# A nanobody against a Nif11 domain-containing protein

The nanobody covers a largely helical surface of a Nif11 domain-containing protein from Synechococcales, where hydrophobic side chains lie alongside polar and charged ones.

Target sequence: MSSNAAALYAQISSNPEQTQALFRQALQDPSGAMESICGLGKQLGLPVTPEDVRTHLASLDDDDSNRWLVKARGGL

Starting binder: QVQLQESGGGLVQAGGSLRLSCTTSGFTGIIGGDSWFRQAPGEEREFVGAINSRNELTDYADSVKGRFTISRDNAKNTFYLQMNSLKTEDTAVYYCARLYIKDRARFELVWGQGTQVTVSS

Here is the predicted structure of the unmutated complex.
Amino acid sequence: MSSNAAALYAQISSNPEQTQALFRQALQDPSGAMESICGLGKQLGLPVTPEDVRTHLASLDDDDSNRWLVKARGGL
Amino acid sequence: QVQLQESGGGLVQAGGSLRLSCTTSGFTGIIGGDSWFRQAPGEEREFVGAINSRNELTDYADSVKGRFTISRDNAKNTFYLQMNSLKTEDTAVYYCARLYIKDRARFELVWGQGTQVTVSS
């Protein structure tokens, strides 16, 4: 798991307008949204790959909490 | 096999209310969020609203803001669209959709089959 992915997640999550824009994009253009997330990482000096993003999101599932992305099996 | 099924559509008078349901099954990967879209005859499918599960972040199209509310009941594997103060312009087929990540780190949008909502004046 990349520490860059955790830092990028925290940055995006702290900005509600950015979080909302990326979420809306993902619901309309899923591949474009991943490109946008990775591009934002590069811009902020936090380079990530799509797998880094997926791995970080999967790690959040084990905390039994609501996530911007949640595994179906859930960490209930 | 992942599946979404809408229900609750029908005919309603302008000014009325209707609640749509979307029952989900078969999802084993990461769920990104749940959403509603609609398509009127001869028009492109348009975004209505969405909710993510972590922060209860919601987003709505300007045309429905204040009138429509999305909610989720994880115990029932169901999410909802509560539609109030309906207008004839809300007439459309409504689709639920789910943002899903399976293996290979790819976002995928999974769609239901649609339910008709007709608002008469």
């Amino acid at each position: 798991m990349s520490s860059n992915a955790a830092a990028l997640y925290a940055q995006i999550s702290s900005n509600p307008e950015q979080t909302q824009a990326l979420f809306r994009q993902a619901l309309q253009d899923p591949s474009g949204a991943m490109e946008s997330i990775c591009g934002l990482g590069k811009q902020l000096g936090l380079p990530v790959t799509p797998e880094d993003v997926r791995t970080h999101l999967a790690s959040l599932d084990d905390d039994d909490s609501n996530r911007w992305l949640v595994k179906a099996r859930g960490g209930l | 096999q992942v599946q979404l099924q809408e229900s609750g559509g029908g005919l309603v008078q302008a000014g009325g209310s209707l609640r749509l349901s979307c029952t989900t099954s078969g999802f084993t990967g990461i769920i990104g969020g749940d959403s509603w879209f609609r398509q009127a005859p001869g028009e492109e499918r348009e975004f209505v609203g969405a909710i993510n599960s972590r922060n209860e972040l919601t987003d709505y199209a300007d045309s429905v803001k204040g009138r429509f509310t999305i909610s989720r009941d994880n115990a029932k594997n169901t999410f909802y669209l509560q539609m109030n103060s309906l207008k004839t312009e809300d007439t459309a087929v409504y689709y639920c959709a789910r943002l899903y990540i399976k293996d290979r780190a790819r976002f995928e949008l999974v769609w239901g089959q649609g339910t008709q909502v007709t608002v008469s004046s």

Numbering is sequential along each chain and follows no antibody scheme. At the start, the binder's CDR1 loop meets target L57, A58 and A72, its CDR2 lies against target Q20, F23 and R24, and its CDR3 covers a patch including target A26, P30, P50 and R54. All structures and binding effects here are computed estimates, which only experiments could confirm.

Each round makes a mutation in the running best, initially the starting binder.

## 1. A50->V

What happens when this CDR2 alanine becomes valine?

Prediction: The modelled interaction gets weaker, and alanine stays. Binder A50 rests against target F23, whereas the valine variant cannot be placed reliably. A branched side chain may need more room than this spot offers.

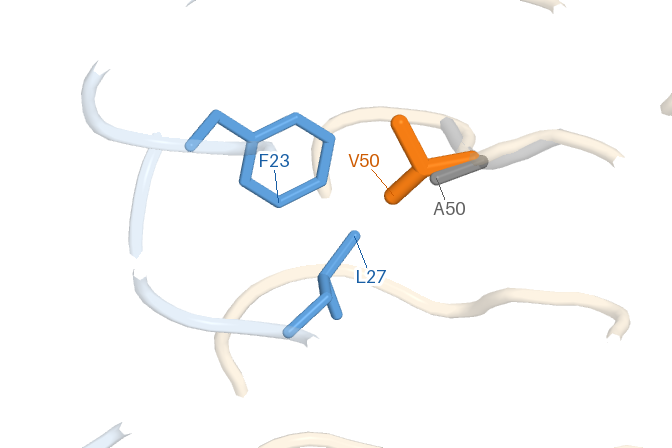
A50->V laid onto the earlier design's pose near target F23 and L27, with the old side chain gray, the new one orange and target residues blue. The close-ups each come from a single predicted structure, whose polar contacts are dashed; the text follows the consensus of the predictions, so the two can differ.

## 2. E56->G

How does removing this acidic CDR2 side chain affect binding?

Prediction: Predicted affinity is higher, and the mutation joins the running best. Neither residue holds a steady contact with the target, but binder R54 now meets target L60, and binder A105 meets target E51. The benefit seems indirect, perhaps from glycine's backbone freedom or the lost charge.

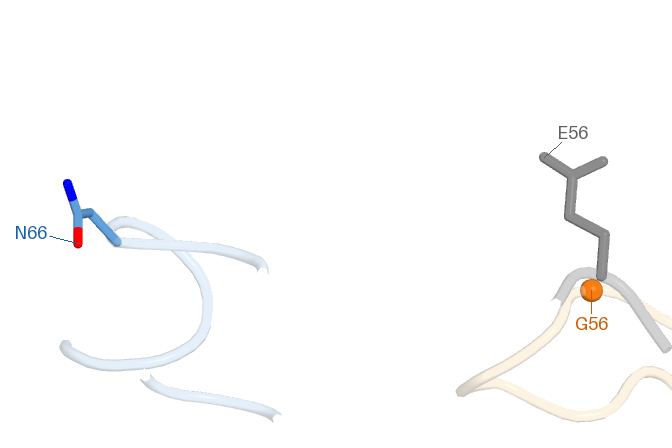
E56->G, with target N66.

## 3. K102->E

Does reversing this CDR3 charge with glutamate matter?

Prediction: Predicted affinity is about the same, so lysine remains. Both side chains only graze target R54. An acid might attract that arginine, but the contact appears too marginal to matter.

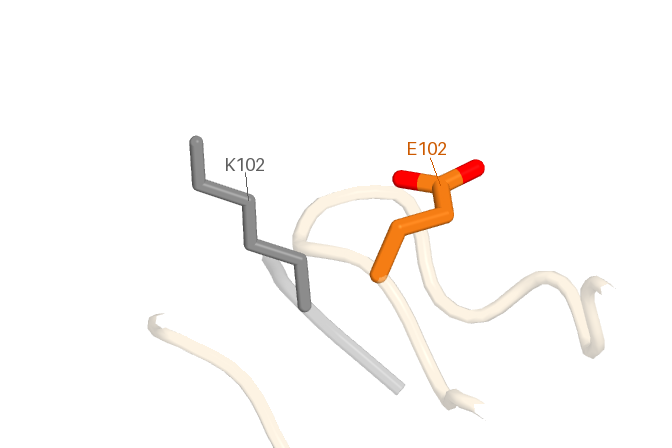
K102->E, with no target residue close enough to draw.

## 4. K102->D

What about aspartate at the same position?

Prediction: This mutation is expected to help and is carried forward. Aspartate also only grazes target R54, but the binder repositions and its L99 gains contact with target F23. Since glutamate made no difference, charge alone is an unlikely explanation; the shorter side chain may favor a different loop shape.

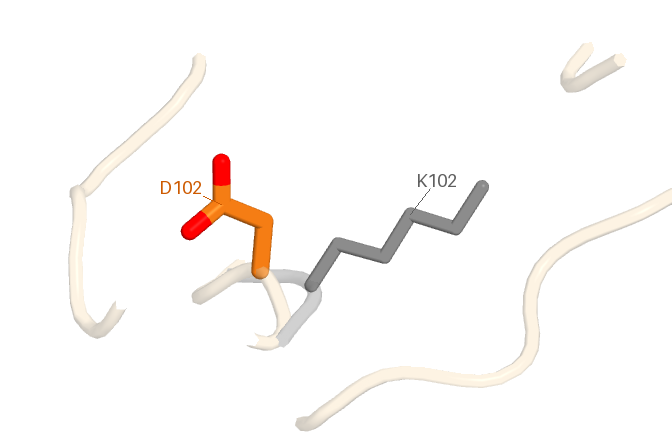
K102->D, with no target residue near enough to show.

## 5. I51->V

What follows from trimming this CDR2 isoleucine to valine?

Prediction: The modelled interaction is about as strong as before, and isoleucine is kept. Either residue just brushes target F23. The binder shifts, and its N52 and N55 gain hydrogen bonds to target Q20, without a clear net benefit.

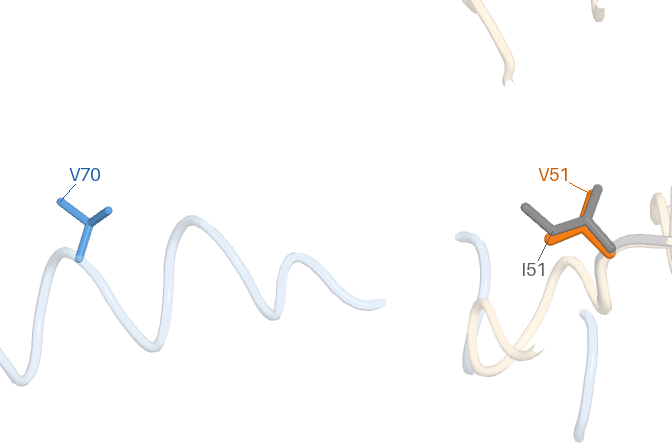
I51->V, with target V70.

## 6. L99->F

How does an aromatic ring fare in place of this CDR3 leucine?

Prediction: The variant is less likely to bind, by the model, and is set aside. Binder L99 nestles among target F23, A26 and L27. With phenylalanine the binder moves, and only the A26 contact survives, suggesting that a rigid ring fits this hydrophobic patch less well.

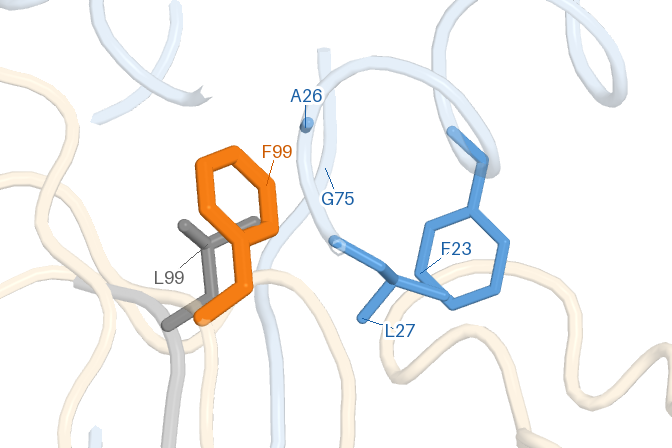
L99->F, with target F23, A26, L27 and G75.

## 7. A105->S

What does adding a hydroxyl to this CDR3 alanine do?

Prediction: Predicted affinity holds level, so alanine stays. Serine keeps the contacts with target P50 and R54, reaches target E51, and hydrogen-bonds to both charged residues. The cost of taking these polar groups out of water may cancel the gain.

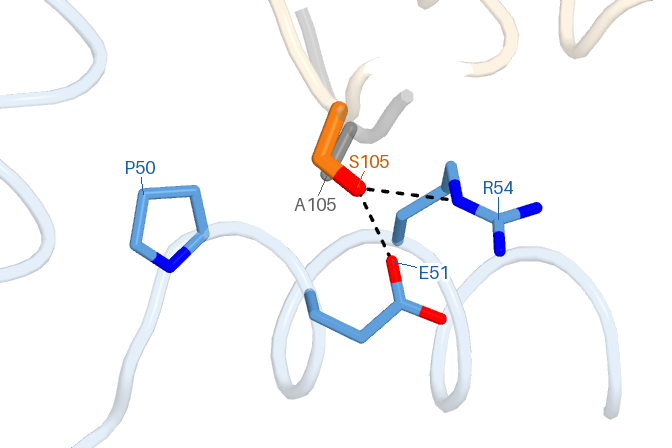
A105->S, with target P50, E51 and R54.

## 8. R98->N

What if this CDR3 arginine becomes a neutral asparagine?

Prediction: The mutation is expected to make little difference and is not kept. Neither residue consistently touches the target. As the binder resettles, its F107 gains target L57, while its I30 loses target A58 and its L99 loses target F23, changes that may offset one another.

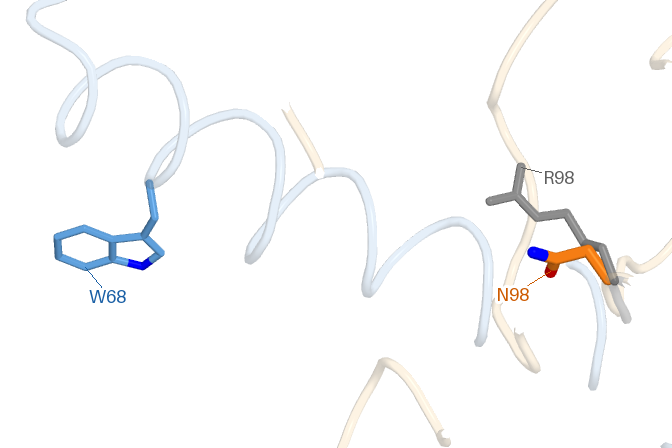
R98->N, with target W68.

## 9. N55->G

How does glycine fare in place of this CDR2 asparagine?

Prediction: The modelled interaction gets much weaker, and asparagine remains. Its light touch on target T19 disappears, the binder moves, and binder L99 loses target F23. So faint a contact hardly explains the drop; asparagine may instead support the loop's shape.

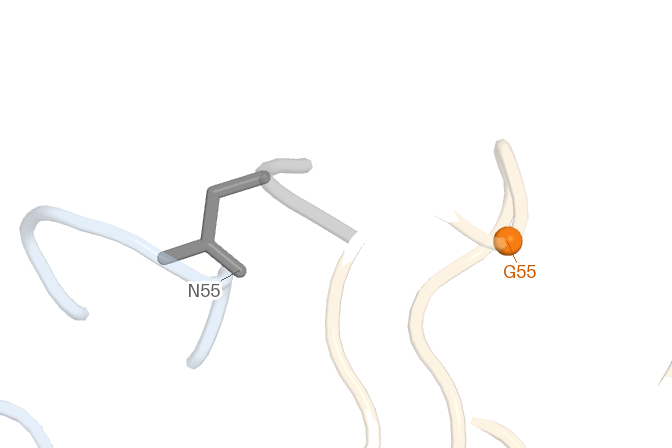
N55->G, with the old binder laid onto the new pose and no target residue close enough to draw.

## 10. F107->S

What happens when this large CDR3 aromatic gives way to serine?

Prediction: The variant is more likely to bind, by the model, and becomes the running best. Phenylalanine lay against target P30, A33, M34 and I37, and serine retains only P30. However, the binder shifts and its L99 also reaches target P30. Despite its contacts, the ring may have obstructed a better overall fit.

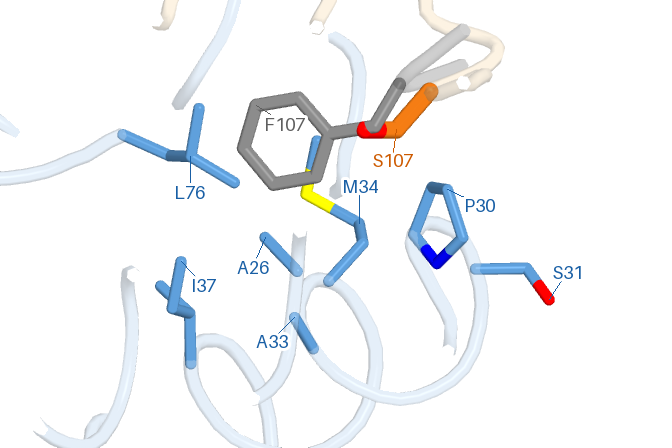
F107->S, with target residues including P30, A33, M34 and I37.

## 11. R54->P

What is the effect of proline in place of this CDR2 arginine?

Prediction: Predicted affinity is far lower, so arginine is retained. Binder R54 forms salt bridges with target D61 and D64, hydrogen-bonds to the backbone of target L57 and leans on target L60. Proline merely skims target Y9, L57 and L60, and in the altered pose binder L99 loses target F23. Losing the charged anchor probably matters, and proline may also distort the loop.

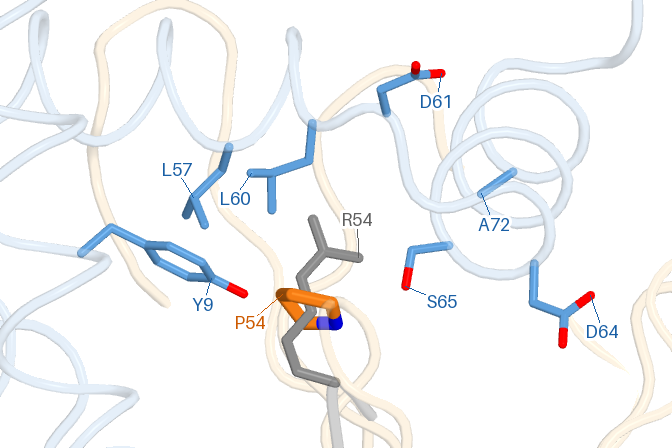
Binder R54->P, with target residues including Y9, L57, L60, D61 and D64.

## 12. G32->I

Does giving this CDR1 glycine a hydrophobic side chain change anything?

Prediction: By the model, binding is about as likely as before, and glycine stays. Isoleucine turns a glancing contact with target F23 into closer packing, while binder L99 gains target L27 and binder I101 gains target M34. The contacts do not explain why no benefit follows.

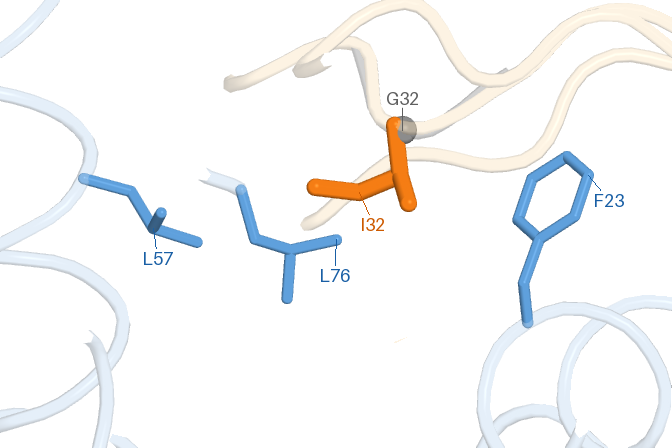
G32->I, with target F23, L57 and L76.

## 13. L57->T

How does threonine compare with this CDR2 leucine?

Prediction: Computed affinity is essentially unchanged, and leucine remains. Binder L57 rests against target Q20, which the shorter threonine scarcely reaches. This particular packing appears to contribute little.

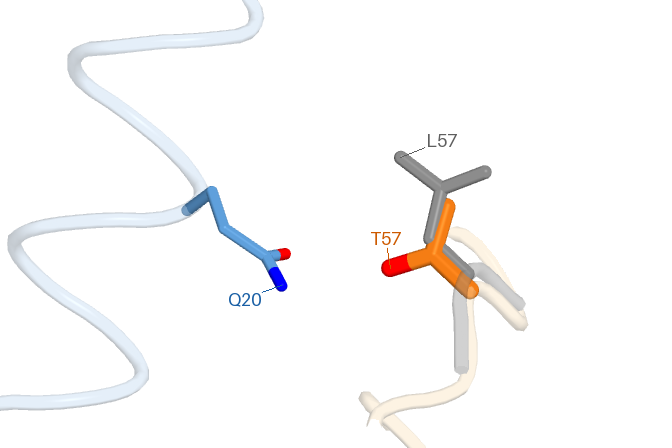
Binder L57->T, with target Q20.

## 14. D103->R

What does reversing the charge of this CDR3 aspartate do?

Prediction: The mutation is expected to hurt and is dropped. Both residues make only marginal contact with target E51 and R54, so the contacts offer no clear cause. Repulsion between the new arginine and target R54 is one possibility.

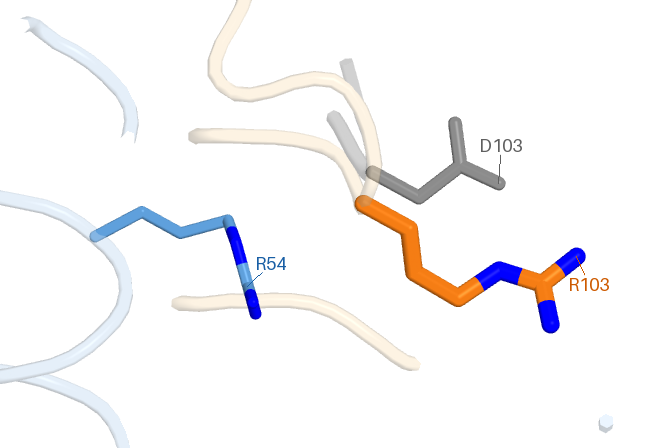
D103->R, with target R54.

## 15. N55->D

What if the CDR2 asparagine from round 9 becomes aspartate?

Prediction: The modelled interaction keeps about the same strength, so asparagine stays. It lightly touches target T19 and Q20, while aspartate brushes only T19. Given the result with glycine, a side chain of this size and shape seems to matter more than its charge.

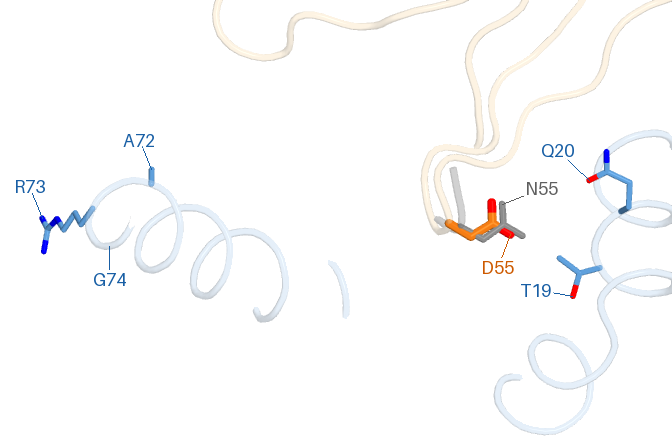
N55->D, with target residues including T19, Q20 and R73.

## 16. A105->Y

How does tyrosine fare at the CDR3 position from round 7?

Prediction: The variant is far less likely to bind, by the model, and alanine is kept. Alanine fits against target P50 and R54, but no dependable bound arrangement emerges with tyrosine. Since serine was tolerated, bulk is the likely problem.

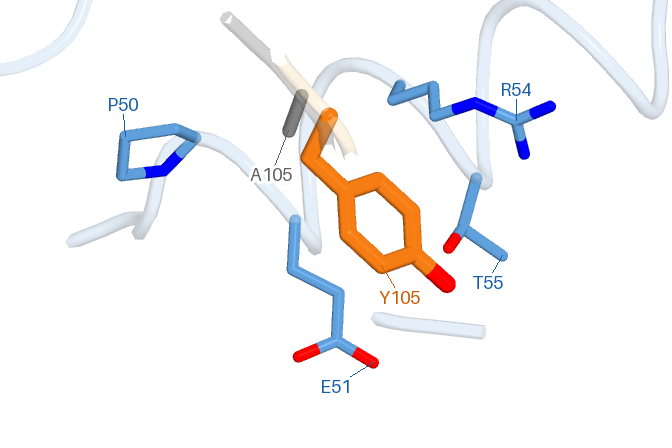
A105->Y, with target P50, E51, R54 and T55.

## 17. D59->E

What comes of lengthening this acidic CDR2 side chain?

Prediction: The modelled interaction gets stronger, and the variant becomes the running best. Glutamate preserves the salt bridge to target R24, adds packing against target F23 and R24, and hydrogen-bonds to target Q20. Binder N55 also gains a hydrogen bond to that glutamine. The extra methylene plausibly supplies reach without sacrificing the charge pairing.

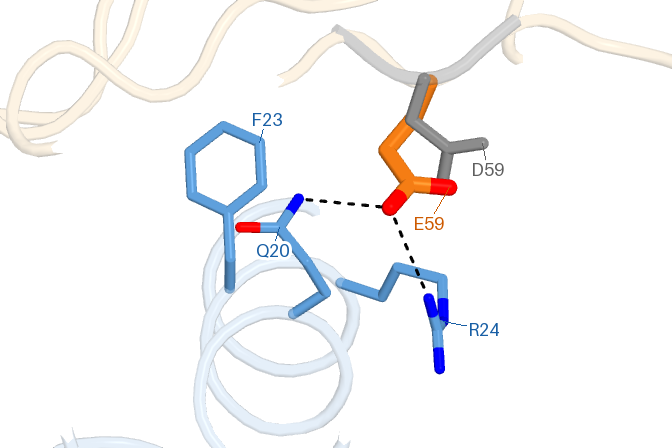
D59->E, with target Q20, F23 and R24.

## What this target wants from a binder

The best design overall carries E56->G/D59->E/K102->D/F107->S. Its predicted affinity is far higher than that of the start, and its interface is modelled with confidence.

Final binder: QVQLQESGGGLVQAGGSLRLSCTTSGFTGIIGGDSWFRQAPGEEREFVGAINSRNGLTEYADSVKGRFTISRDNAKNTFYLQMNSLKTEDTAVYYCARLYIDDRARSELVWGQGTQVTVSS

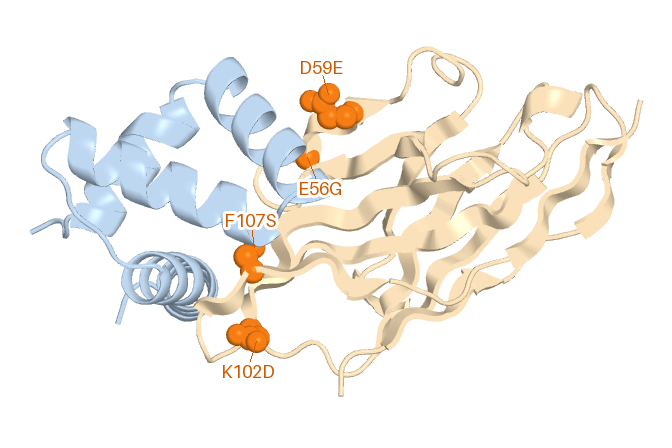
The whole final complex, with the target pale blue, the binder pale orange and side chains that differ from the start as orange spheres.

The predictions favor modestly sized hydrophobic residues at binder positions 50 and 99: alanine against target F23 and L27, and leucine against target F23, A26 and P30. Binder F47 and L109 also cover target L27, binder I30 meets target L57 and A58, and binder I101 meets target R54, though these positions were not varied.

Among polar contacts, they favor arginine at binder 54, paired with target D61, and glutamate at binder 59, engaging target R24 and Q20. Binder 55 accepts asparagine or aspartate. Glycine at binder 56 and aspartate at binder 102 are preferred, apparently for indirect reasons. Small side chains suit binder 105 (alanine or serine) beside target P50 and binder 107 (serine) beside target P30.

The predictions argue against valine at binder 50, the aromatic rings tried at 99, 105 and 107, proline at 54, glycine at 55 and arginine at 103. On this surface they favor well-fitting side chains and matched charges, and extra contacts alone do not reliably raise predicted affinity.